# Designing a minibinder against a Clan AA aspartic protease

The starting design is a 64-residue minibinder set against a Clan AA aspartic protease from Chloroflexota.

Target: MGHIYVDSIIQSKDGERTVKMSVDTGSTFSMLPQALVAELAMMQLPGWKQKVELADGSVKEYPVAIGTIEVAGRKSTGERVLIAEVSEPVLGVLTLEALGLTVDPTTREVKASRSWQARGPWEARPIA

Starting design: GLKPHPEMRKPFAKGPKQPELVFLISELDQSDANEIHEIAEKNRLELDFGRHRGESYIVLMKIQ

Predicted starting complex, target first:
Amino acid sequence: MGHIYVDSIIQSKDGERTVKMSVDTGSTFSMLPQALVAELAMMQLPGWKQKVELADGSVKEYPVAIGTIEVAGRKSTGERVLIAEVSEPVLGVLTLEALGLTVDPTTREVKASRSWQARGPWEARPIA
Amino acid sequence: GLKPHPEMRKPFAKGPKQPELVFLISELDQSDANEIHEIAEKNRLELDFGRHRGESYIVLMKIQ
């Protein structure tokens, strides 16, 4: 009951899948299991691992894939996702921001972000 | 083949890191991604990502 899920369409050149993604505002990146990345033949960035600092302070490296994520009729192309050993796909903060979505802390629902309407001209995000 | 976007180098400059090559992700397939990896290794460039005006890019960075 405390978990937030959204229906997401994940697309590649070879197809698409509708999956439920667990919304996690504590995760910078969206995460997909390897099986889904492989099924969709999502573009992968050879030789690149994304370093992520975990809540316990340790650092873990993840392979990266690229695809399109659509939630609530909003689409982000060229979206980075981490390939991870997760029991269910995770929708992270960078993807929410790219879609202009946020979590309402009262209703625990995903909604259009007010900060998206006030965005300035800087669109490149400092990562890694 | 693989088409760099030199006009996009300026938006992605990061202090001592300077963009050498920039590629628009929507124009790439897996063969292009493999080629970008080889270019980065041969030229000792750091791979980074950027988003600008709703588009996403792979940016190969050189440390000055």
């Amino acid at each position: 009951m405390g978990h937030i899920y959204v229906d997401s369409i994940i697309q590649s050149k070879d197809g698409e899948r509708t999956v439920k993604m667990s919304v996690d505002t504590g995760s910078t990146f969206s995460m997909l299991p390897q099986a889904l990345v492989a099924e969709l033949a999502m573009m992968q960035l050879p030789g690149w691992k994304q370093k992520v600092e975990l809540a316990d302070g340790s650092v873990k490296e993840y392979p990266v894939a690229i695809g399109t994520i659509e939630v609530a009729g909003r689409k982000s192309t060229g979206e980075r996702v981490l390939i991870a050993e997760v029991s269910e796909p995770v929708l992270g903060v960078l993807t929410l921001e790219a879609l202009g979505l946020t979590v309402d802390p009262t209703t625990r629902e995903v909604k259009a972000s007010r900060s998206w309407q006030a965005r300035g001209p800087w669109e490149a995000r400092p990562i890694a | 083949g693989l088409k760099p976007h030199p006009e996009m180098r300026k938006p992605f400059a990061k202090g001592p890191k300077q963009p050498e090559l920039v590629f628009l992700i929507s124009e790439l397939d897996q063969s292009d991604a493999n080629e970008i990896h080889e270019i980065a290794e041969k030229n000792r460039l750091e791979l980074d990502f950027g988003r600008h005006r709703g588009e996403s890019y792979i940016v190969l960075m050189k440390i000055q």

The binder's helix 2 and the preceding loop lie along target M43–P46 and I66. Its strands 2 and 3 cover target L45, W48 and S76–R80. All structures and binding effects here come from prediction, not measurement. Each mutant is made from, and compared with, the best design so far, called the template.

## The binder's strands and outlying loops

Problem: Does R53L enhance predicted binding?

Solution: No, it is essentially unaltered. Neither arginine nor leucine makes steady target contact from this binder loop.

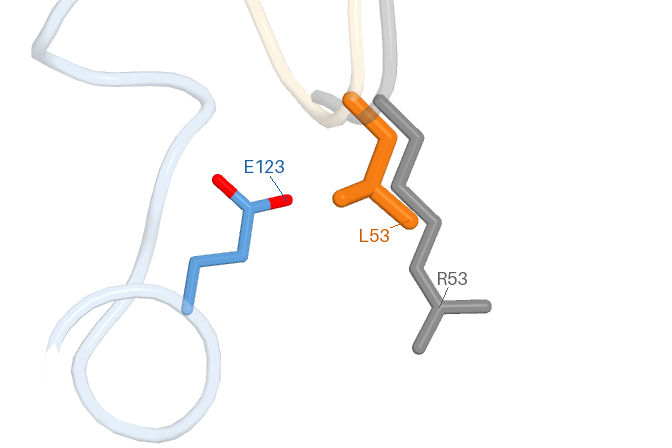
R53L near target E123, with the old side chain gray, the new one orange and target residues blue. Throughout, dashed lines are the polar contacts of just the one model drawn; the text follows the consensus of the predictions, so the two can differ.

Problem: Say whether S56Q, in strand 3, raises predicted binding.

Solution: It doesn't; binding is flat. Glutamine still rests on target G78 but loses serine's hydrogen bond to that backbone, and the binder shifts. That bond seems dispensable.

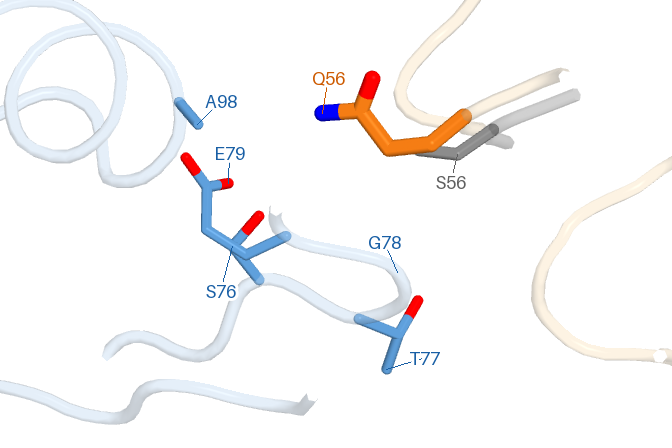
S56Q with target S76–E79 and A98.

Problem: Would ordering R51E give me a better binder?

Solution: No, a worse one is predicted. Arginine, in strand 2, hydrogen-bonds to target S76 and forms a salt bridge with target E79. Glutamate does neither, and binder S56 loses its backbone bond to the target. Repulsion from E79 is a plausible cause.

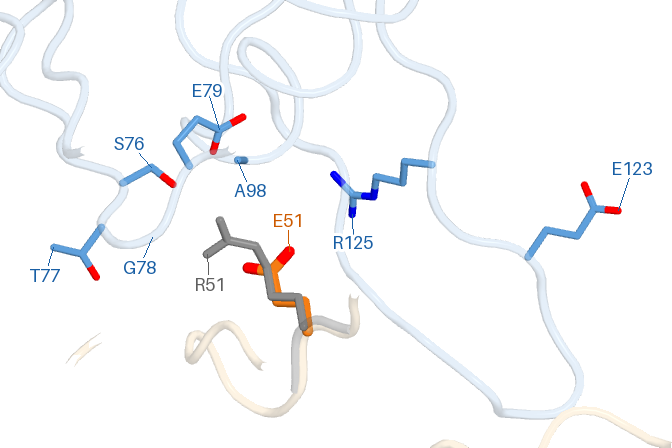
R51E with target S76–E79, A98, E123 and R125.

Problem: May I ask whether D48E loosens the modelled hold on the target?

Solution: No, the hold is unaffected. Neither acid steadily touches the target from this strand 2 position.

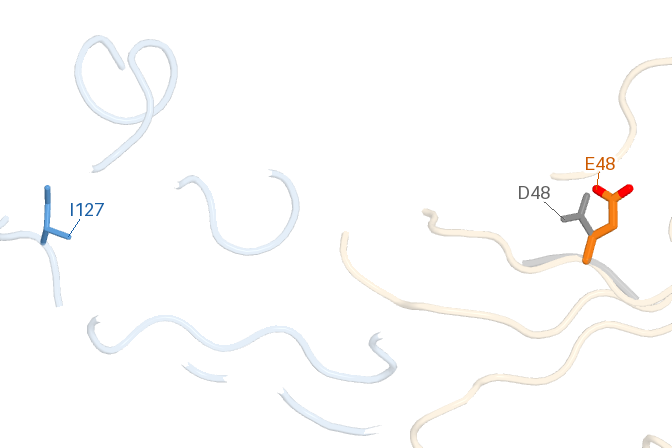
D48E near target I127.

Problem: Assume F12W were introduced. Is binding predicted to drop?

Solution: Yes, it is. Phenylalanine in this binder loop has no steady target contact. Tryptophan reaches target P126, and binder L47 gains a backbone hydrogen bond to target W48. These added contacts do not explain the decline.

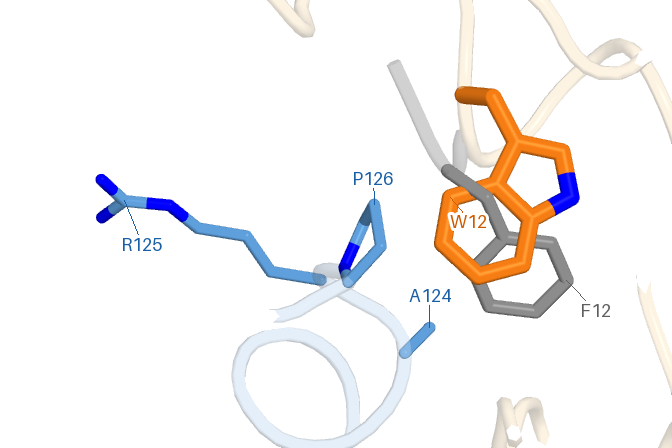
F12W with target A124–P126.

## The target's M43 patch and S76–R80 strand

Problem: Does L28I enhance predicted binding?

Solution: No, it stays about the same. In the loop before helix 2, isoleucine meets target M43 as leucine does, offering similar hydrophobic bulk.

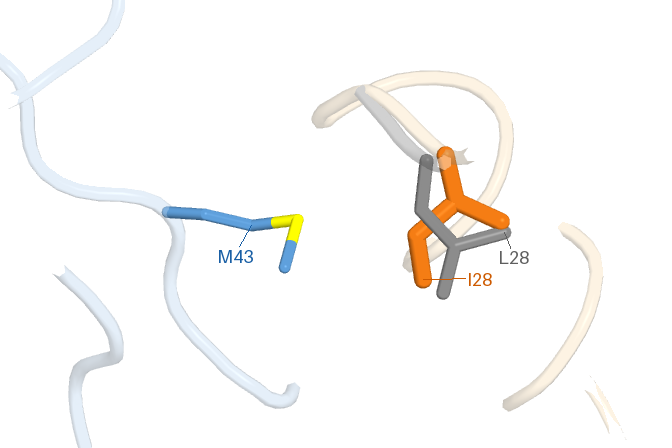
L28I beside target M43.

Problem: Say whether Q30I raises predicted binding.

Solution: It doesn't; it lowers it sharply. Glutamine, in helix 2, lies against target M43 and hydrogen-bonds to the backbone of target Q44. Isoleucine keeps neither contact, and binder A33 also leaves M43. Glutamine's reach and polar tip probably anchor this end of the helix.

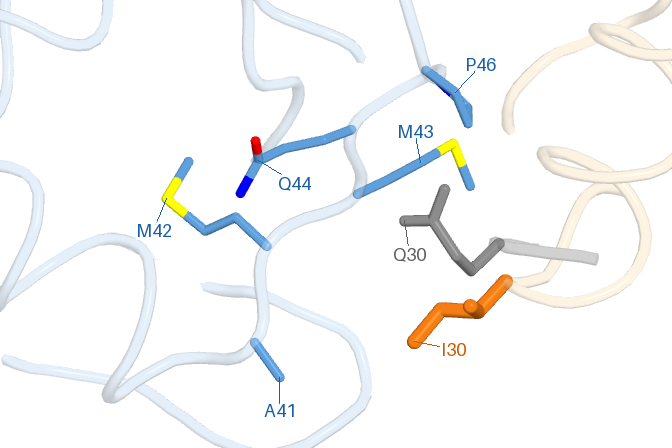
Q30I with target A41–Q44 and P46.

Problem: Would ordering R51H give me a better binder?

Solution: No, an equivalent one is predicted. The binder shifts, and histidine trades target S76 and E79 for packing and a hydrogen bond with target R119. Binder S56 again loses its backbone bond. The new partner may compensate, something glutamate never finds.

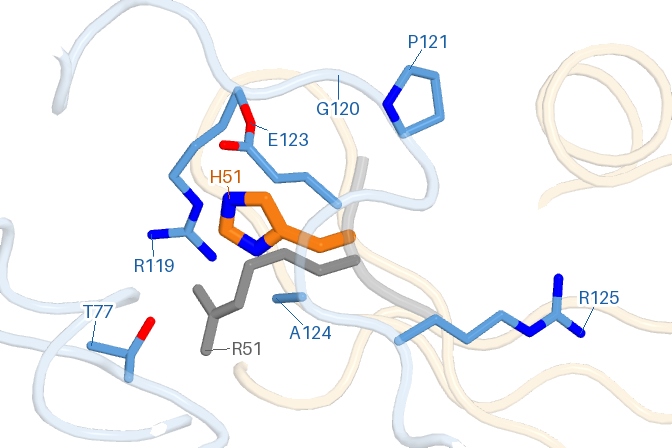
R51H with target T77, R119–P121 and E123–R125.

Problem: If you don't mind my asking, does L28N weaken the modelled hold?

Solution: Yes, greatly. Asparagine only grazes target M43, and binder Q30 stops packing there too. Since isoleucine is tolerated, this methionine seems to need a nonpolar neighbour.

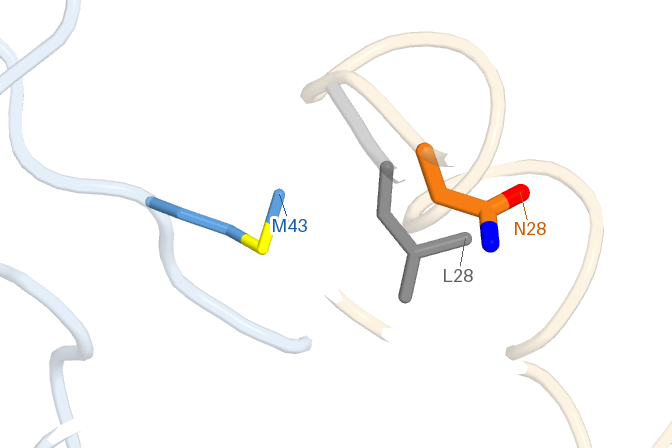
L28N beside target M43.

Problem: Assume F49Y were introduced. Is binding predicted to drop?

Solution: No, it is predicted to rise, and this mutant becomes the template. The strand 2 ring stays against target W48 and R80, while its new hydroxyl allows a hydrogen bond to the backbone of target G78. Binder I36 now meets target L45, and binder I58 meets target W48. Adding a polar bond without sacrificing aromatic packing likely explains the gain.

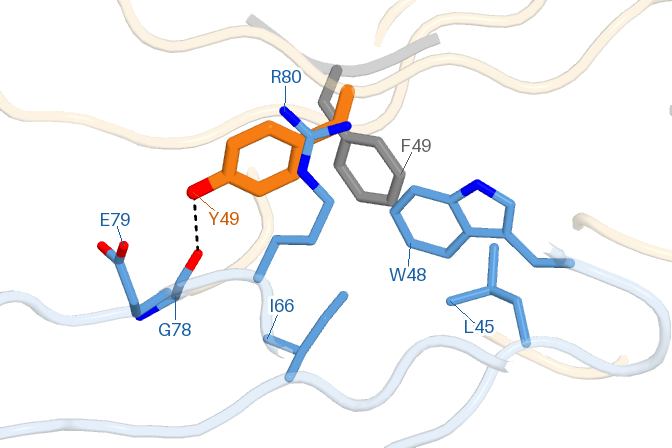
F49Y with target L45, W48, I66 and G78–R80.

## The target's L45–W48 loop and neighbouring strand

Problem: Does L47E enhance predicted binding?

Solution: No, it reduces it severely. Leucine, in strand 2, nestles against target L45 and W48, whereas glutamate merely brushes target P46 and W48. Binder Y49 and R51 gain contacts, but binder L28 leaves target M43, and binder A33 and I36 leave target L45. A charge probably disrupts this hydrophobic patch.

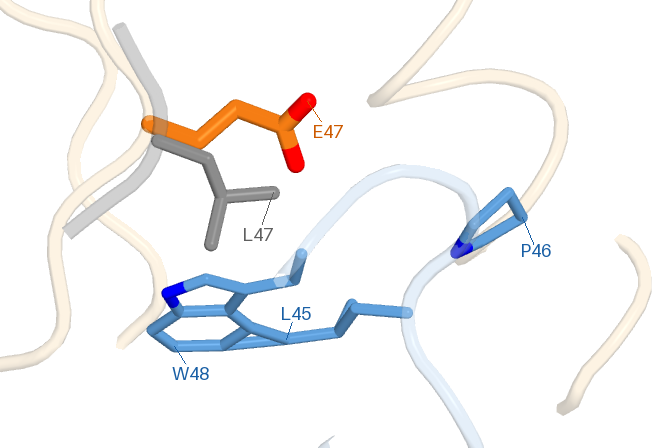
L47E with target L45, P46 and W48.

Problem: Say whether S56R raises predicted binding.

Solution: It doesn't; binding is flat. In this template, serine bonds to the backbone of target T77 and G78. Arginine keeps the T77 bond and G78 packing, and takes over target S76 and E79 from binder R51. The contacts apparently just change hands.

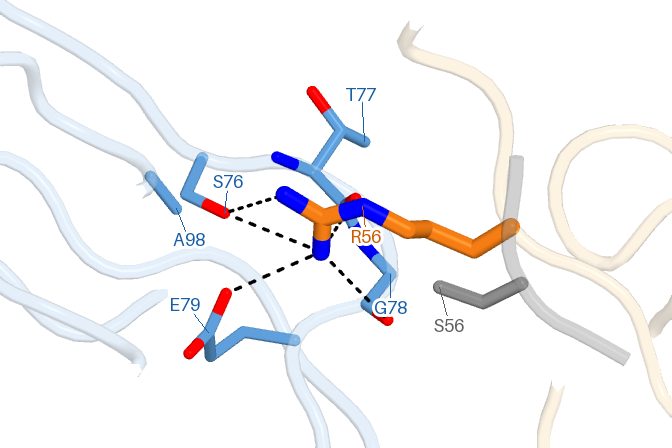
S56R with target S76–E79 and A98.

Problem: Would ordering L47A give me a better binder?

Solution: No, a comparable one is predicted. Alanine keeps target W48 and gives up target L45, which binder H37 now touches. This suggests that glutamate's problem is its charge more than the loss of leucine.

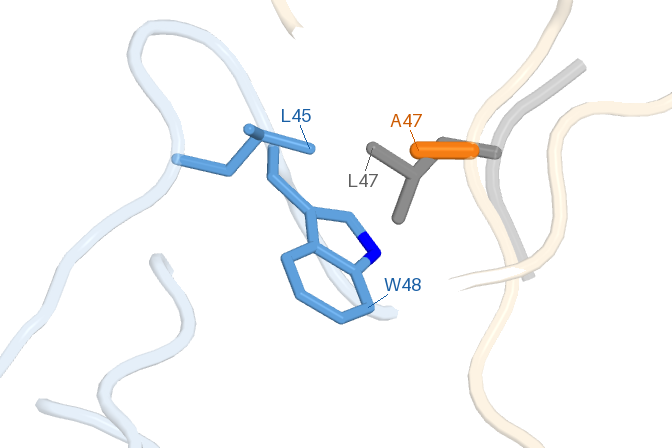
L47A with target L45 and W48.

Problem: May I ask whether H37A loosens the modelled hold?

Solution: No, the hold becomes firmer, and this mutant, with F49Y retained, becomes the template. Histidine, in helix 2, touches target P46 and hydrogen-bonds to its backbone. Alanine forfeits the bond but fits against both target L45 and P46. A smaller side chain may let the helix settle more comfortably.

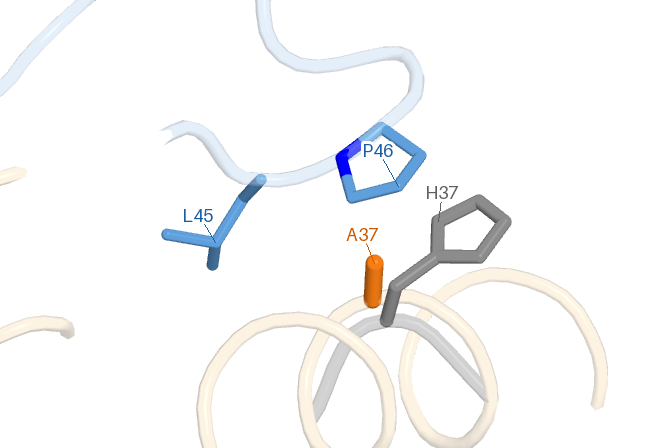
H37A with target L45 and P46.

Problem: Assume S56N were introduced. Is binding predicted to drop?

Solution: No, it should stay level. Asparagine swaps the backbone bond to target G78 for a bond to target S76, keeping the T77 bond and G78 packing. Binder I25 and Y49 gain contacts along this target strand, while binder R51 loses its salt bridge. These effects may cancel.

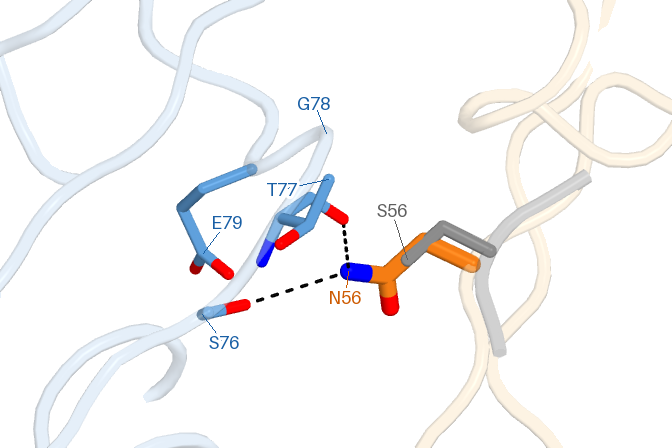
S56N with target S76–E79.

Problem: Does L28M enhance predicted binding?

Solution: No, it is about the same. Methionine preserves the nonpolar contact with target M43, as isoleucine does, although binder A37 slips off target L45.

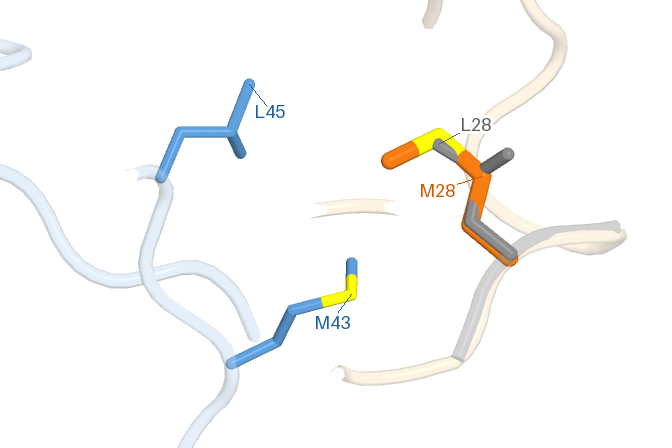
L28M with target M43 and L45.

Problem: Say whether A37S raises predicted binding.

Solution: It doesn't; binding is flat. Serine stays on target P46 and restores the bond to its backbone, but loses target L45. Histidine makes the same contacts yet trails alanine, so small size seems to be what matters.

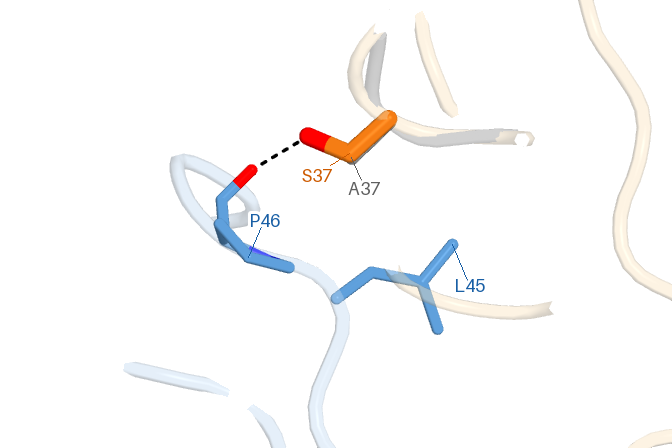
A37S with target L45 and P46.

Problem: Would ordering S56T give me a better binder?

Solution: No, an equivalent one is predicted. Threonine keeps serine's packing and backbone bond at target G78, and dropping the bond to target T77 has no evident cost.

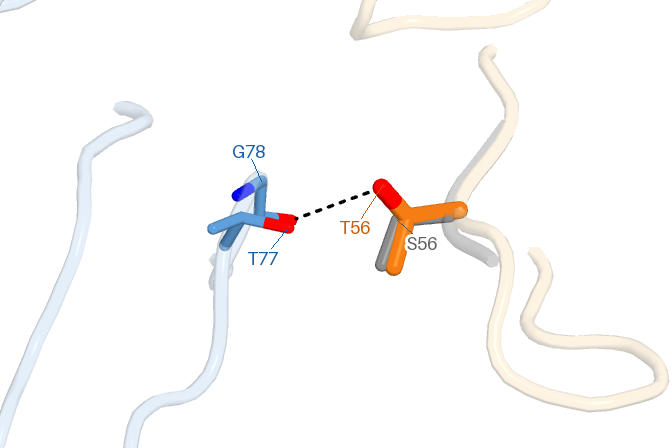
S56T with target T77 and G78.

## What the target wants

The best design is H37A+F49Y. It is predicted to bind far better than the start, with a confidently modelled interface.

Final design: GLKPHPEMRKPFAKGPKQPELVFLISELDQSDANEIAEIAEKNRLELDYGRHRGESYIVLMKIQ

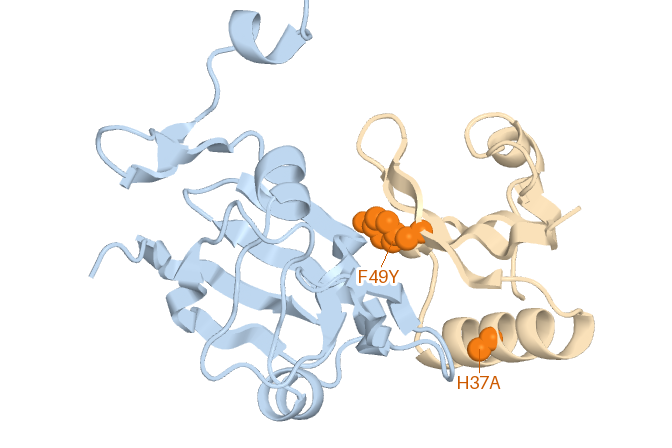
The final complex, with the target pale blue, the binder pale orange and the changed side chains as orange spheres.

The predictions favor nonpolar cover for target M43, L45 and W48, with hydrogen bonds to nearby backbone. Against target M43, binder position 28 takes leucine, isoleucine or methionine, and position 30 does best keeping glutamine, which also bonds to target Q44. Binder position 37 favors a small residue, alanine or serine, beside target P46, and position 47 accepts leucine or alanine against target W48. At binder position 49, tyrosine combines aromatic packing with a bond to target G78. Binder I25, A33, I36 and I58 complete the hydrophobic face but remain untested.

The polar edge is more forgiving in these models. Binder position 51 takes arginine or histidine, and position 56 accepts every polar residue tried, without gain. The changes at binder positions 48 and 53 make no evident difference.

The predictions argue most strongly against asparagine at binder position 28, isoleucine at 30 and glutamate at 47. They also disfavor glutamate at 51, tryptophan at 12, and a return to histidine at 37 or phenylalanine at 49.